Student: What is the target, and where does the binder sit on it?

Tutor: It is a putative Se/S carrier protein-like domain-containing protein from Clostridiaceae, possibly just one domain of it. The site spans several strands and nearby loops, mixing hydrophobic side chains with polar and positively charged ones.

Student: The target sequence is: MEKEFHVITFESTHYAIMIEKKLKGKYNVQTIPTPREITASCGLSIMFQNQELDEIIQELINLEVDKNMFDIYKIVKTDKGKKAEQINWR

The starting binder, a nanobody, is: QVQLVETGGGLVQPGGSLRLSCTASGFISNSNAMTWYRQAPGKQRELVAVIIAELDFDNYTDSVRGRFTISRDNTKNMVYLQMNSLKPEDTAVYYCNVNSLSSWGQGTQVTVSS

In silico complex, binder last:
Amino acid sequence: MEKEFHVITFESTHYAIMIEKKLKGKYNVQTIPTPREITASCGLSIMFQNQELDEIIQELINLEVDKNMFDIYKIVKTDKGKKAEQINWR
Amino acid sequence: QVQLVETGGGLVQPGGSLRLSCTASGFISNSNAMTWYRQAPGKQRELVAVIIAELDFDNYTDSVRGRFTISRDNTKNMVYLQMNSLKPEDTAVYYCNVNSLSSWGQGTQVTVSS
Repeated sequence: MEKEFHVITFESTHYAIMIEKKLKGKYNVQTIPTPREITASCGLSIMFQNQELDEIIQELINLEVDKNMFDIYKIVKTDKGKKAEQINWR
Repeated sequence: QVQLVETGGGLVQPGGSLRLSCTASGFISNSNAMTWYRQAPGKQRELVAVIIAELDFDNYTDSVRGRFTISRDNTKNMVYLQMNSLKPEDTAVYYCNVNSLSSWGQGTQVTVSS
């Protein structure tokens, strides 16, 4: 059975810390090392489960910061390995 | 509220190995993220490894990848960090955590030195 989750990646640690603080307590999020399948400037990412995707996207859209500082990837884990797909969320 | 106790630290020479253990005092779901962090003197606490059993997922910060292995024993409510090929820069107090809770145990000291 496939396993899926999403991660938010960042251009800097400043944004990773800011977004973690914003989402923690409101959503079930976990800071993780950035998966190796993703090329990102920051080595920290925020993982969340699929059911929270729409709400978290809305939170990021409503921020008063440059949206190019964040990316969202879907991670799909299968018997053959992991695959990361960038989400068009902006 | 879950209590976490870290054990297994010690003094070891460069190139050596240690296995850290984290015992939880309450129920830990397979959906919970179990993590190891470390804090060296004068530095901020940093994420080392994460395991989420429900997702069959484990990952590591780059500085320990290939040397450290996080694992979980669901039957004993325990999480482990196997640390191989230890280096002086791995010297720190190591902490485990659940779902990034703000509650921390005392940690276990790892010292890698000649």

Tutor: We number each chain sequentially, without an antibody numbering scheme. All the structures and outcomes here are computed rather than measured, so real binding may differ.

Student: Does L55F, in the binder's CDR2, weaken or strengthen predicted binding?

Tutor: It weakens it. The binder's L55 rests against the target's F5 and M47, whereas phenylalanine leaves the model without a reliable pose. The ring may be too bulky, though there are no trustworthy new contacts to check. The starting design remains the running best.

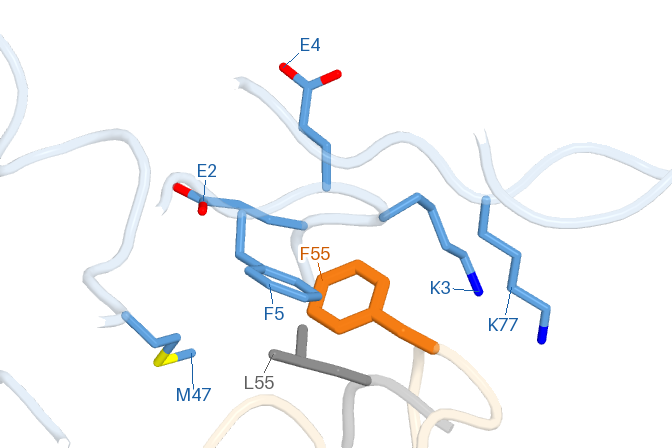
L55F near the target's F5 and M47, with the old side chain gray, the new one orange and target residues blue. The close-ups each come from a single predicted structure, whose polar contacts are dashed; the discussion ignores those that don't recur across predictions.

Student: Is predicted binding gained or reduced with D56E, next door?

Tutor: Neither; it is about unchanged. The binder's D56 forms a salt bridge and a backbone hydrogen bond with the target's K77. The longer glutamate keeps the hydrogen bond but simply leans on the lysine. Elsewhere, the binder's N59 gains a hydrogen bond to the backbone of target T34, while L55 leaves target M47. We keep aspartate.

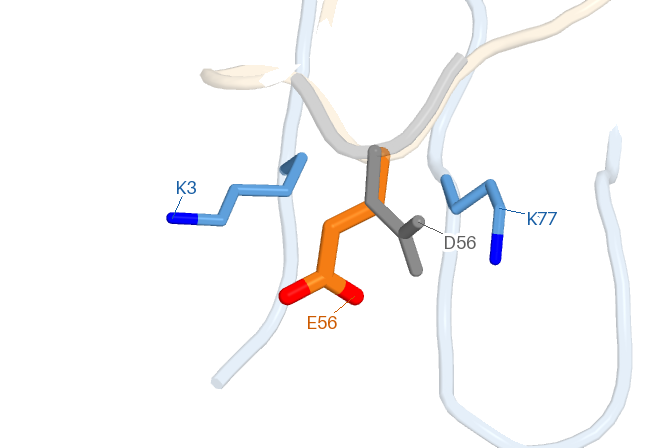
D56E with the target's K3 and K77.

Student: Is the L55I variant predicted to bind worse than the running best?

Tutor: Yes, it is worse. Isoleucine still meets the target's F5 and M47 and adds K3, so lost contacts are not the explanation. It branches closer to the backbone than leucine, which may suit this loop less well. Leucine stays.

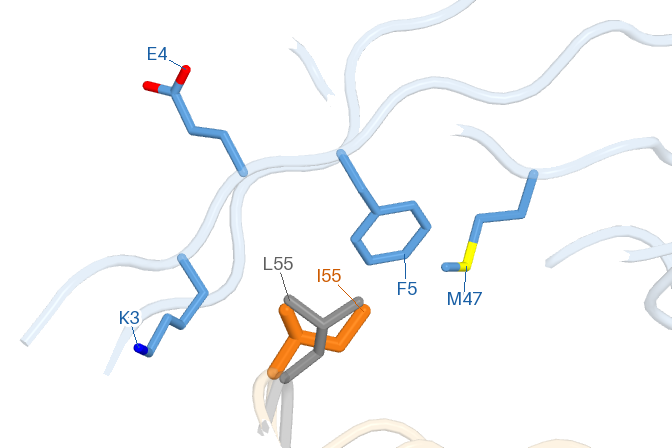
L55I beside the target's K3, F5 and M47.

Student: Gain, loss or no change from D56R?

Tutor: A large predicted loss, with no dependable pose. Aspartate pairs with the target's K77, and arginine would put a long, positive side chain beside that positive lysine. Repulsion is a plausible cause, and the change is dropped.

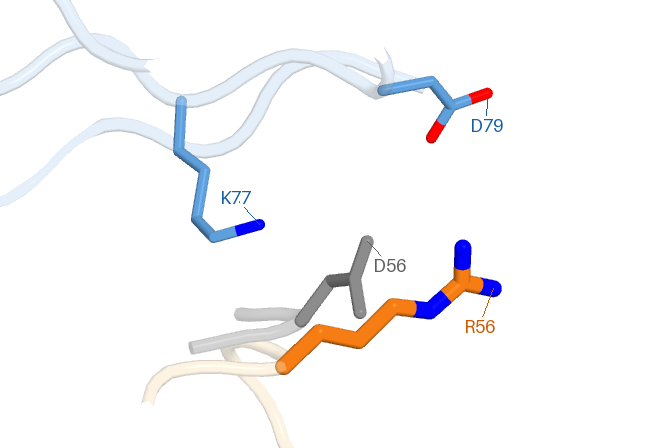
D56R with the target's K77 and D79.

Student: Does A33Q, in CDR1, weaken or strengthen modelled binding?

Tutor: It weakens it greatly. The binder's A33 tucks its methyl group against the target's Q30, and with glutamine the model cannot place the binder confidently. There may be little room for a longer side chain, so alanine stays.

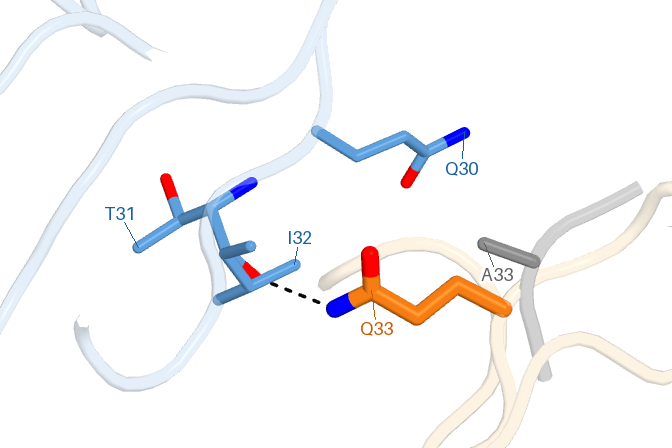
A33Q near the target's Q30, T31 and I32.

Student: Is binding expected to be gained or reduced with S102D, in CDR3?

Tutor: Gained. Neither serine nor aspartate touches the target consistently, so the contacts do not explain it. A negative charge might suit a site with several lysines, but that is conjecture. S102D enters the running best.

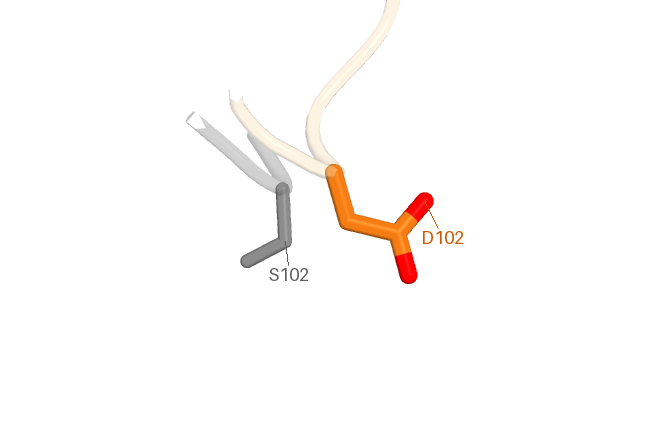
S102D, with no target residue close enough to be drawn.

Student: Is the N59I variant, in CDR2, predicted to bind worse than that running best?

Tutor: No, it is better. Asparagine hydrogen-bonds to the backbone of the target's P33, while isoleucine lies against P33 and P35. Proline rings offer a nonpolar surface, which probably rewards a hydrophobic partner more than a polar one. The binder's F57 also reaches target K82, and its D102 now forms a salt bridge with target K24. N59I is carried forward.

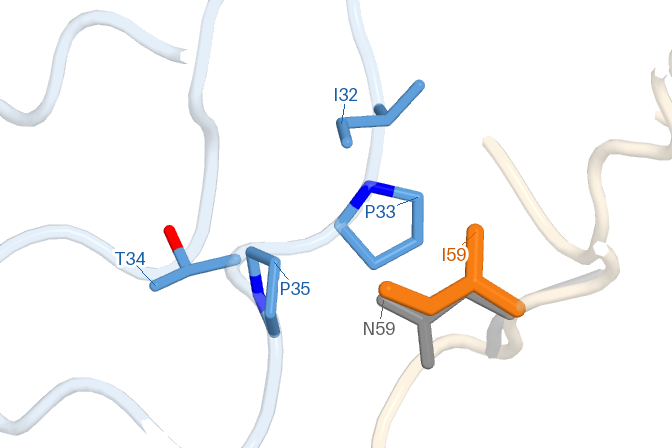
N59I beside the target's I32, P33, T34 and P35.

Student: Gain, loss or no change from D56E on this background?

Tutor: Essentially no change in the prediction. Glutamate keeps the backbone hydrogen bond to the target's K77, gives up the salt bridge and brushes target K3. The salt bridge itself therefore seems dispensable. The running best keeps D56.

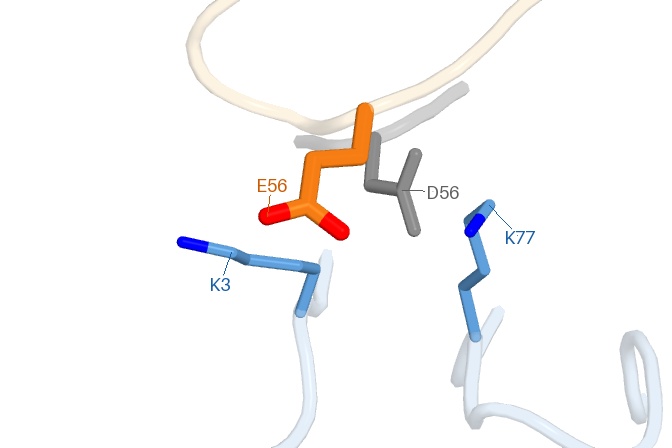
D56E between the target's K3 and K77.

Student: Do L55S and F57I together weaken or strengthen predicted binding?

Tutor: They weaken it greatly. Residue 55 trades the target's F5 for K3. Residue 57, also in CDR2, keeps F5 but exchanges I32 and K82 for K77. The binder's I52 picks up F5, yet its D56 loses both the hydrogen bond and the salt bridge to K77. Shrinking both hydrophobic side chains may unsettle the loop, though we cannot divide the blame. Neither is kept.

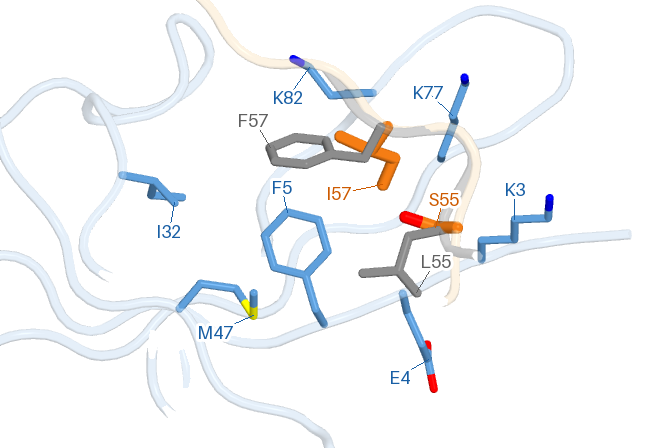
L55S and F57I near the target's K3, F5, I32, K77 and K82.

Student: Is predicted binding gained or reduced with I52V in CDR2 plus N99Q in CDR3?

Tutor: Gained. Valine preserves isoleucine's contact with the target's M47, which the binder's F57 now touches too. N99 only grazes target Q30, whereas the longer glutamine hydrogen-bonds to target N28 and the backbone of V29. Extra reach is an attractive explanation, but neither change is tested alone. Both join the running best.

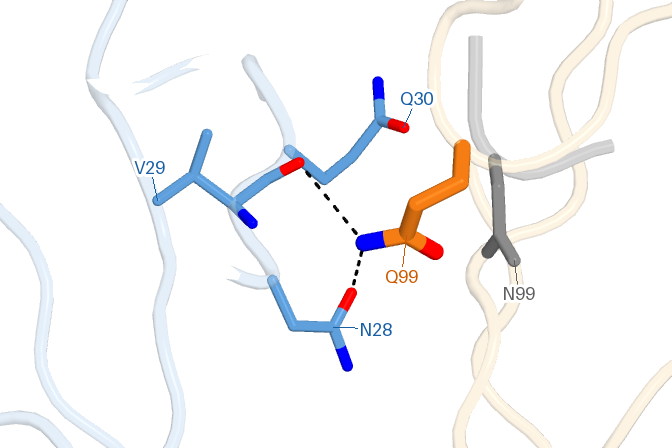
N99Q with the target's N28, V29 and Q30.

Student: Is the I59N variant, which restores asparagine, predicted to bind worse than the running best?

Tutor: Yes, far worse. By now isoleucine covers the target's I32, P33 and P35, and asparagine replaces all that with its hydrogen bond to the P33 backbone. The binder's D102 also loses target K24, although Q99 gains a hydrogen bond to the backbone of target T31. Both directions of this swap suggest that nonpolar packing matters here, and I59 stays.

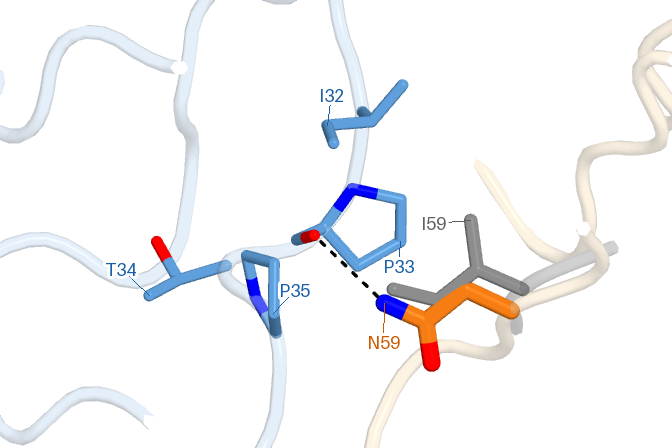
I59N against the target's I32, P33 and P35.

Student: Gain, loss or no change from D56E, with V52 and Q99 in place?

Tutor: No real change is predicted. Glutamate again loses the salt bridge, keeps the backbone hydrogen bond to the target's K77 and touches its K3. Either acid seems acceptable, and we stay with aspartate.

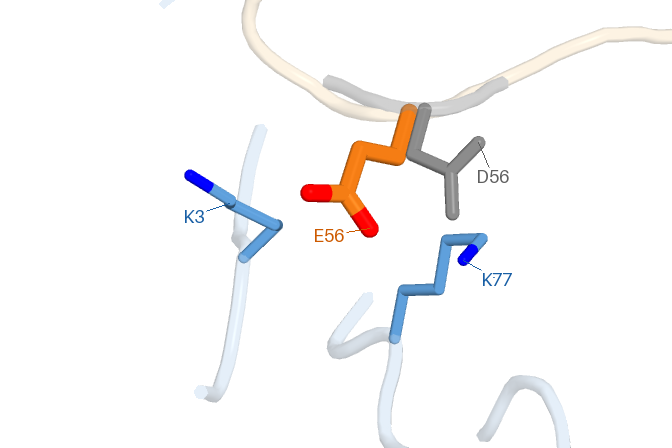
D56E alongside the target's K3 and K77.

Student: Does L55I weaken or strengthen modelled binding in the current design?

Tutor: It weakens it. Leucine here contacts only the target's F5, and isoleucine adds K3 and M47. The binder's Q99 bonds to the backbone of target T31, but E54 loses its backbone hydrogen bond to K3, and D102 its salt bridge to K24. Touching more residues need not mean fitting better, so L55 remains.

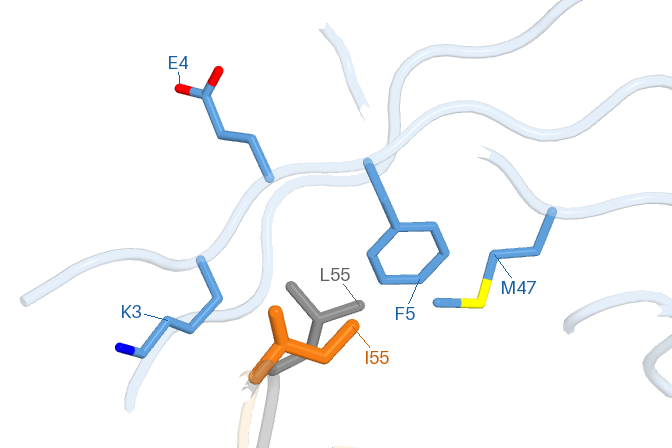
L55I among the target's K3, F5 and M47.

Student: Is predicted binding gained or reduced with D56E plus F57Y?

Tutor: Reduced. E56 behaves as before. Phenylalanine contacts the target's F5, I32, M47 and K82, while tyrosine keeps only F5 and K82. New contacts from the binder's L55 to target M47 and from Q99 to target T31 do not compensate. Since D56E alone is neutral, tyrosine is the likelier cause, perhaps because its hydroxyl suits this hydrophobic patch poorly. The pair is dropped.

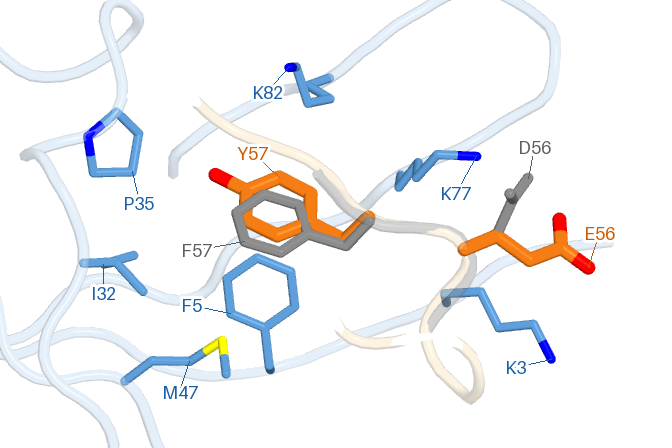
D56E and F57Y near the target's F5, I32, M47, K77 and K82.

Student: Is the D102S variant expected to bind worse than the running best?

Tutor: No, it is about equivalent. Serine gives up the salt bridge to the target's K24. Meanwhile the binder's S31 gains a backbone hydrogen bond to target Q49, and Q99 settles against target N28 and V29. Aspartate's earlier benefit apparently depends on the background, but it stays.

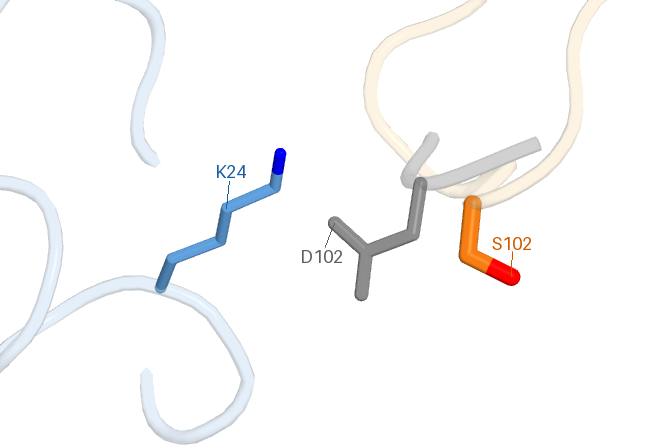
D102S with the target's K24.

Student: Gain, loss or no change from L55M?

Tutor: A predicted loss. Methionine keeps the target's F5 and adds M47. The binder's Q99 gains contact with target T31, while D102 parts from target K24. The local contacts do not explain the loss, but with phenylalanine and isoleucine also faring worse, leucine's particular shape seems to matter. We retain it.

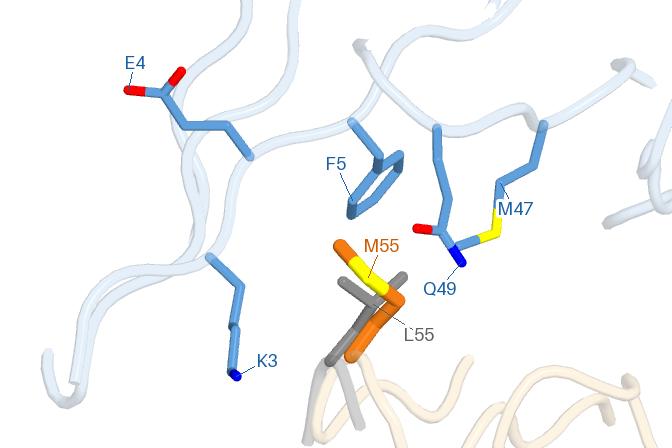
L55M near the target's F5 and M47.

Student: Does A33M weaken or strengthen predicted binding?

Tutor: It weakens it. Methionine keeps alanine's contact with the target's Q30 and extends to M47, and the binder's framework Y37 gains a hydrogen bond to Q30. Those additions do not account for a loss. Taken with glutamine, the result suggests a preference for something small, so A33 stays.

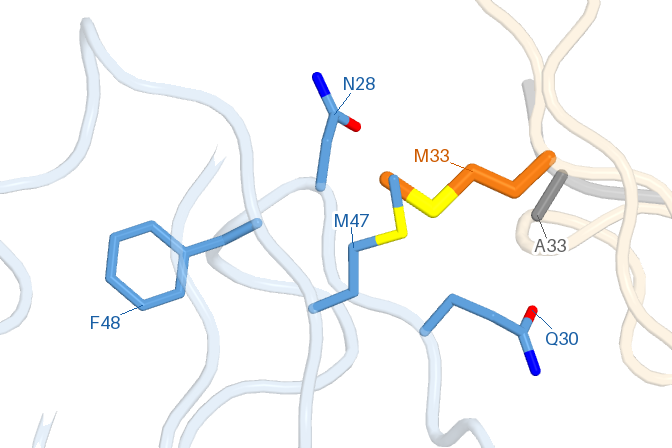
A33M beside the target's Q30 and M47.

Student: Is modelled binding gained or reduced with E54Q plus F57I, both in CDR2?

Tutor: Reduced. Glutamine keeps the backbone hydrogen bond to the target's K3, though it removes a negative charge. Isoleucine at 57 holds only target F5, losing I32, M47 and K82, and the binder's I59 slips off target I32 and P35. The missing ring is a plausible cause, but this pair does not isolate it. Neither change is kept.

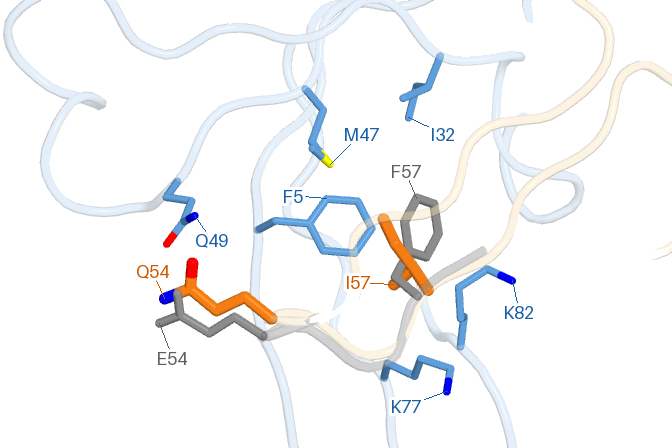
E54Q and F57I with the target's F5, I32, M47 and K82.

Student: Is the variant with N32L in CDR1 and S100N in CDR3 predicted to bind worse than the running best?

Tutor: Yes, it is worse. Neither original residue has a stable target contact in the running best. Leucine just skims the target's N28 and Q49, and the new asparagine hydrogen-bonds to N28, but the binder's I59 loses target I32. Small gains at the polar edge may come at the expense of central packing. Both changes are left out.

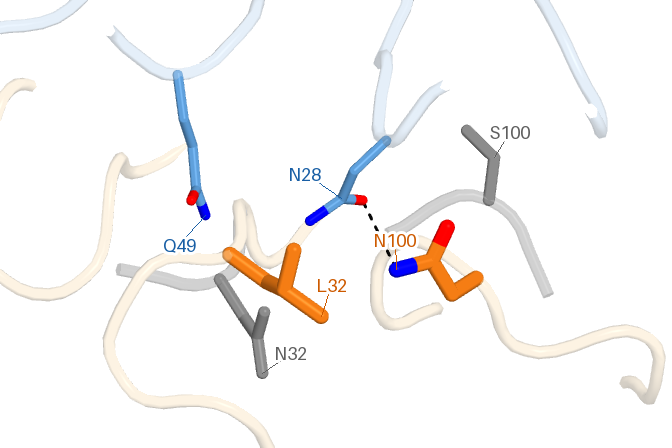
N32L and S100N near the target's N28 and Q49, with the old binder laid onto the new pose.

Student: Which design is best overall?

Tutor: The one carrying I52V, N59I, N99Q and S102D. It is predicted to bind far better than the start, with a confidently modelled interface. Its sequence is: QVQLVETGGGLVQPGGSLRLSCTASGFISNSNAMTWYRQAPGKQRELVAVIVAELDFDIYTDSVRGRFTISRDNTKNMVYLQMNSLKPEDTAVYYCNVQSLDSWGQGTQVTVSS

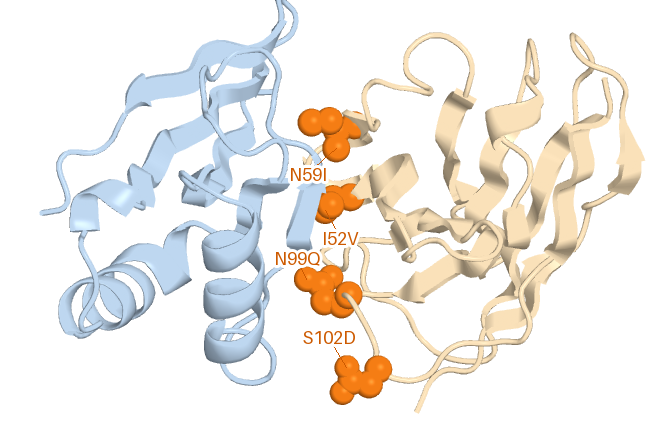
The whole final complex, with the target pale blue, the binder pale orange and side chains that differ from the start as orange spheres.

Student: So what does this target want from a binder?

Tutor: The predictions favor hydrophobic cover over the target's F5, I32, P33, P35 and M47. On the binder, that means isoleucine at 59, the best-supported improvement, with leucine at 55 and probably phenylalanine at 57. V52 adds to that surface, as do L47 and V50, which are never varied.

Around it, they favor a small residue at binder position 33, facing target Q30, and either acid at 56, beside target K77. Glutamine at 99 reaches the target's N28 and V29, though its benefit is shared with V52. Aspartate at 102 can pair with target K24 but appears optional in the final design.

The predictions argue against arginine at 56, long side chains at 33, asparagine at 59, and replacing L55 or F57 even with similar residues. They favor preserving the fit of that hydrophobic center over simply adding contacts.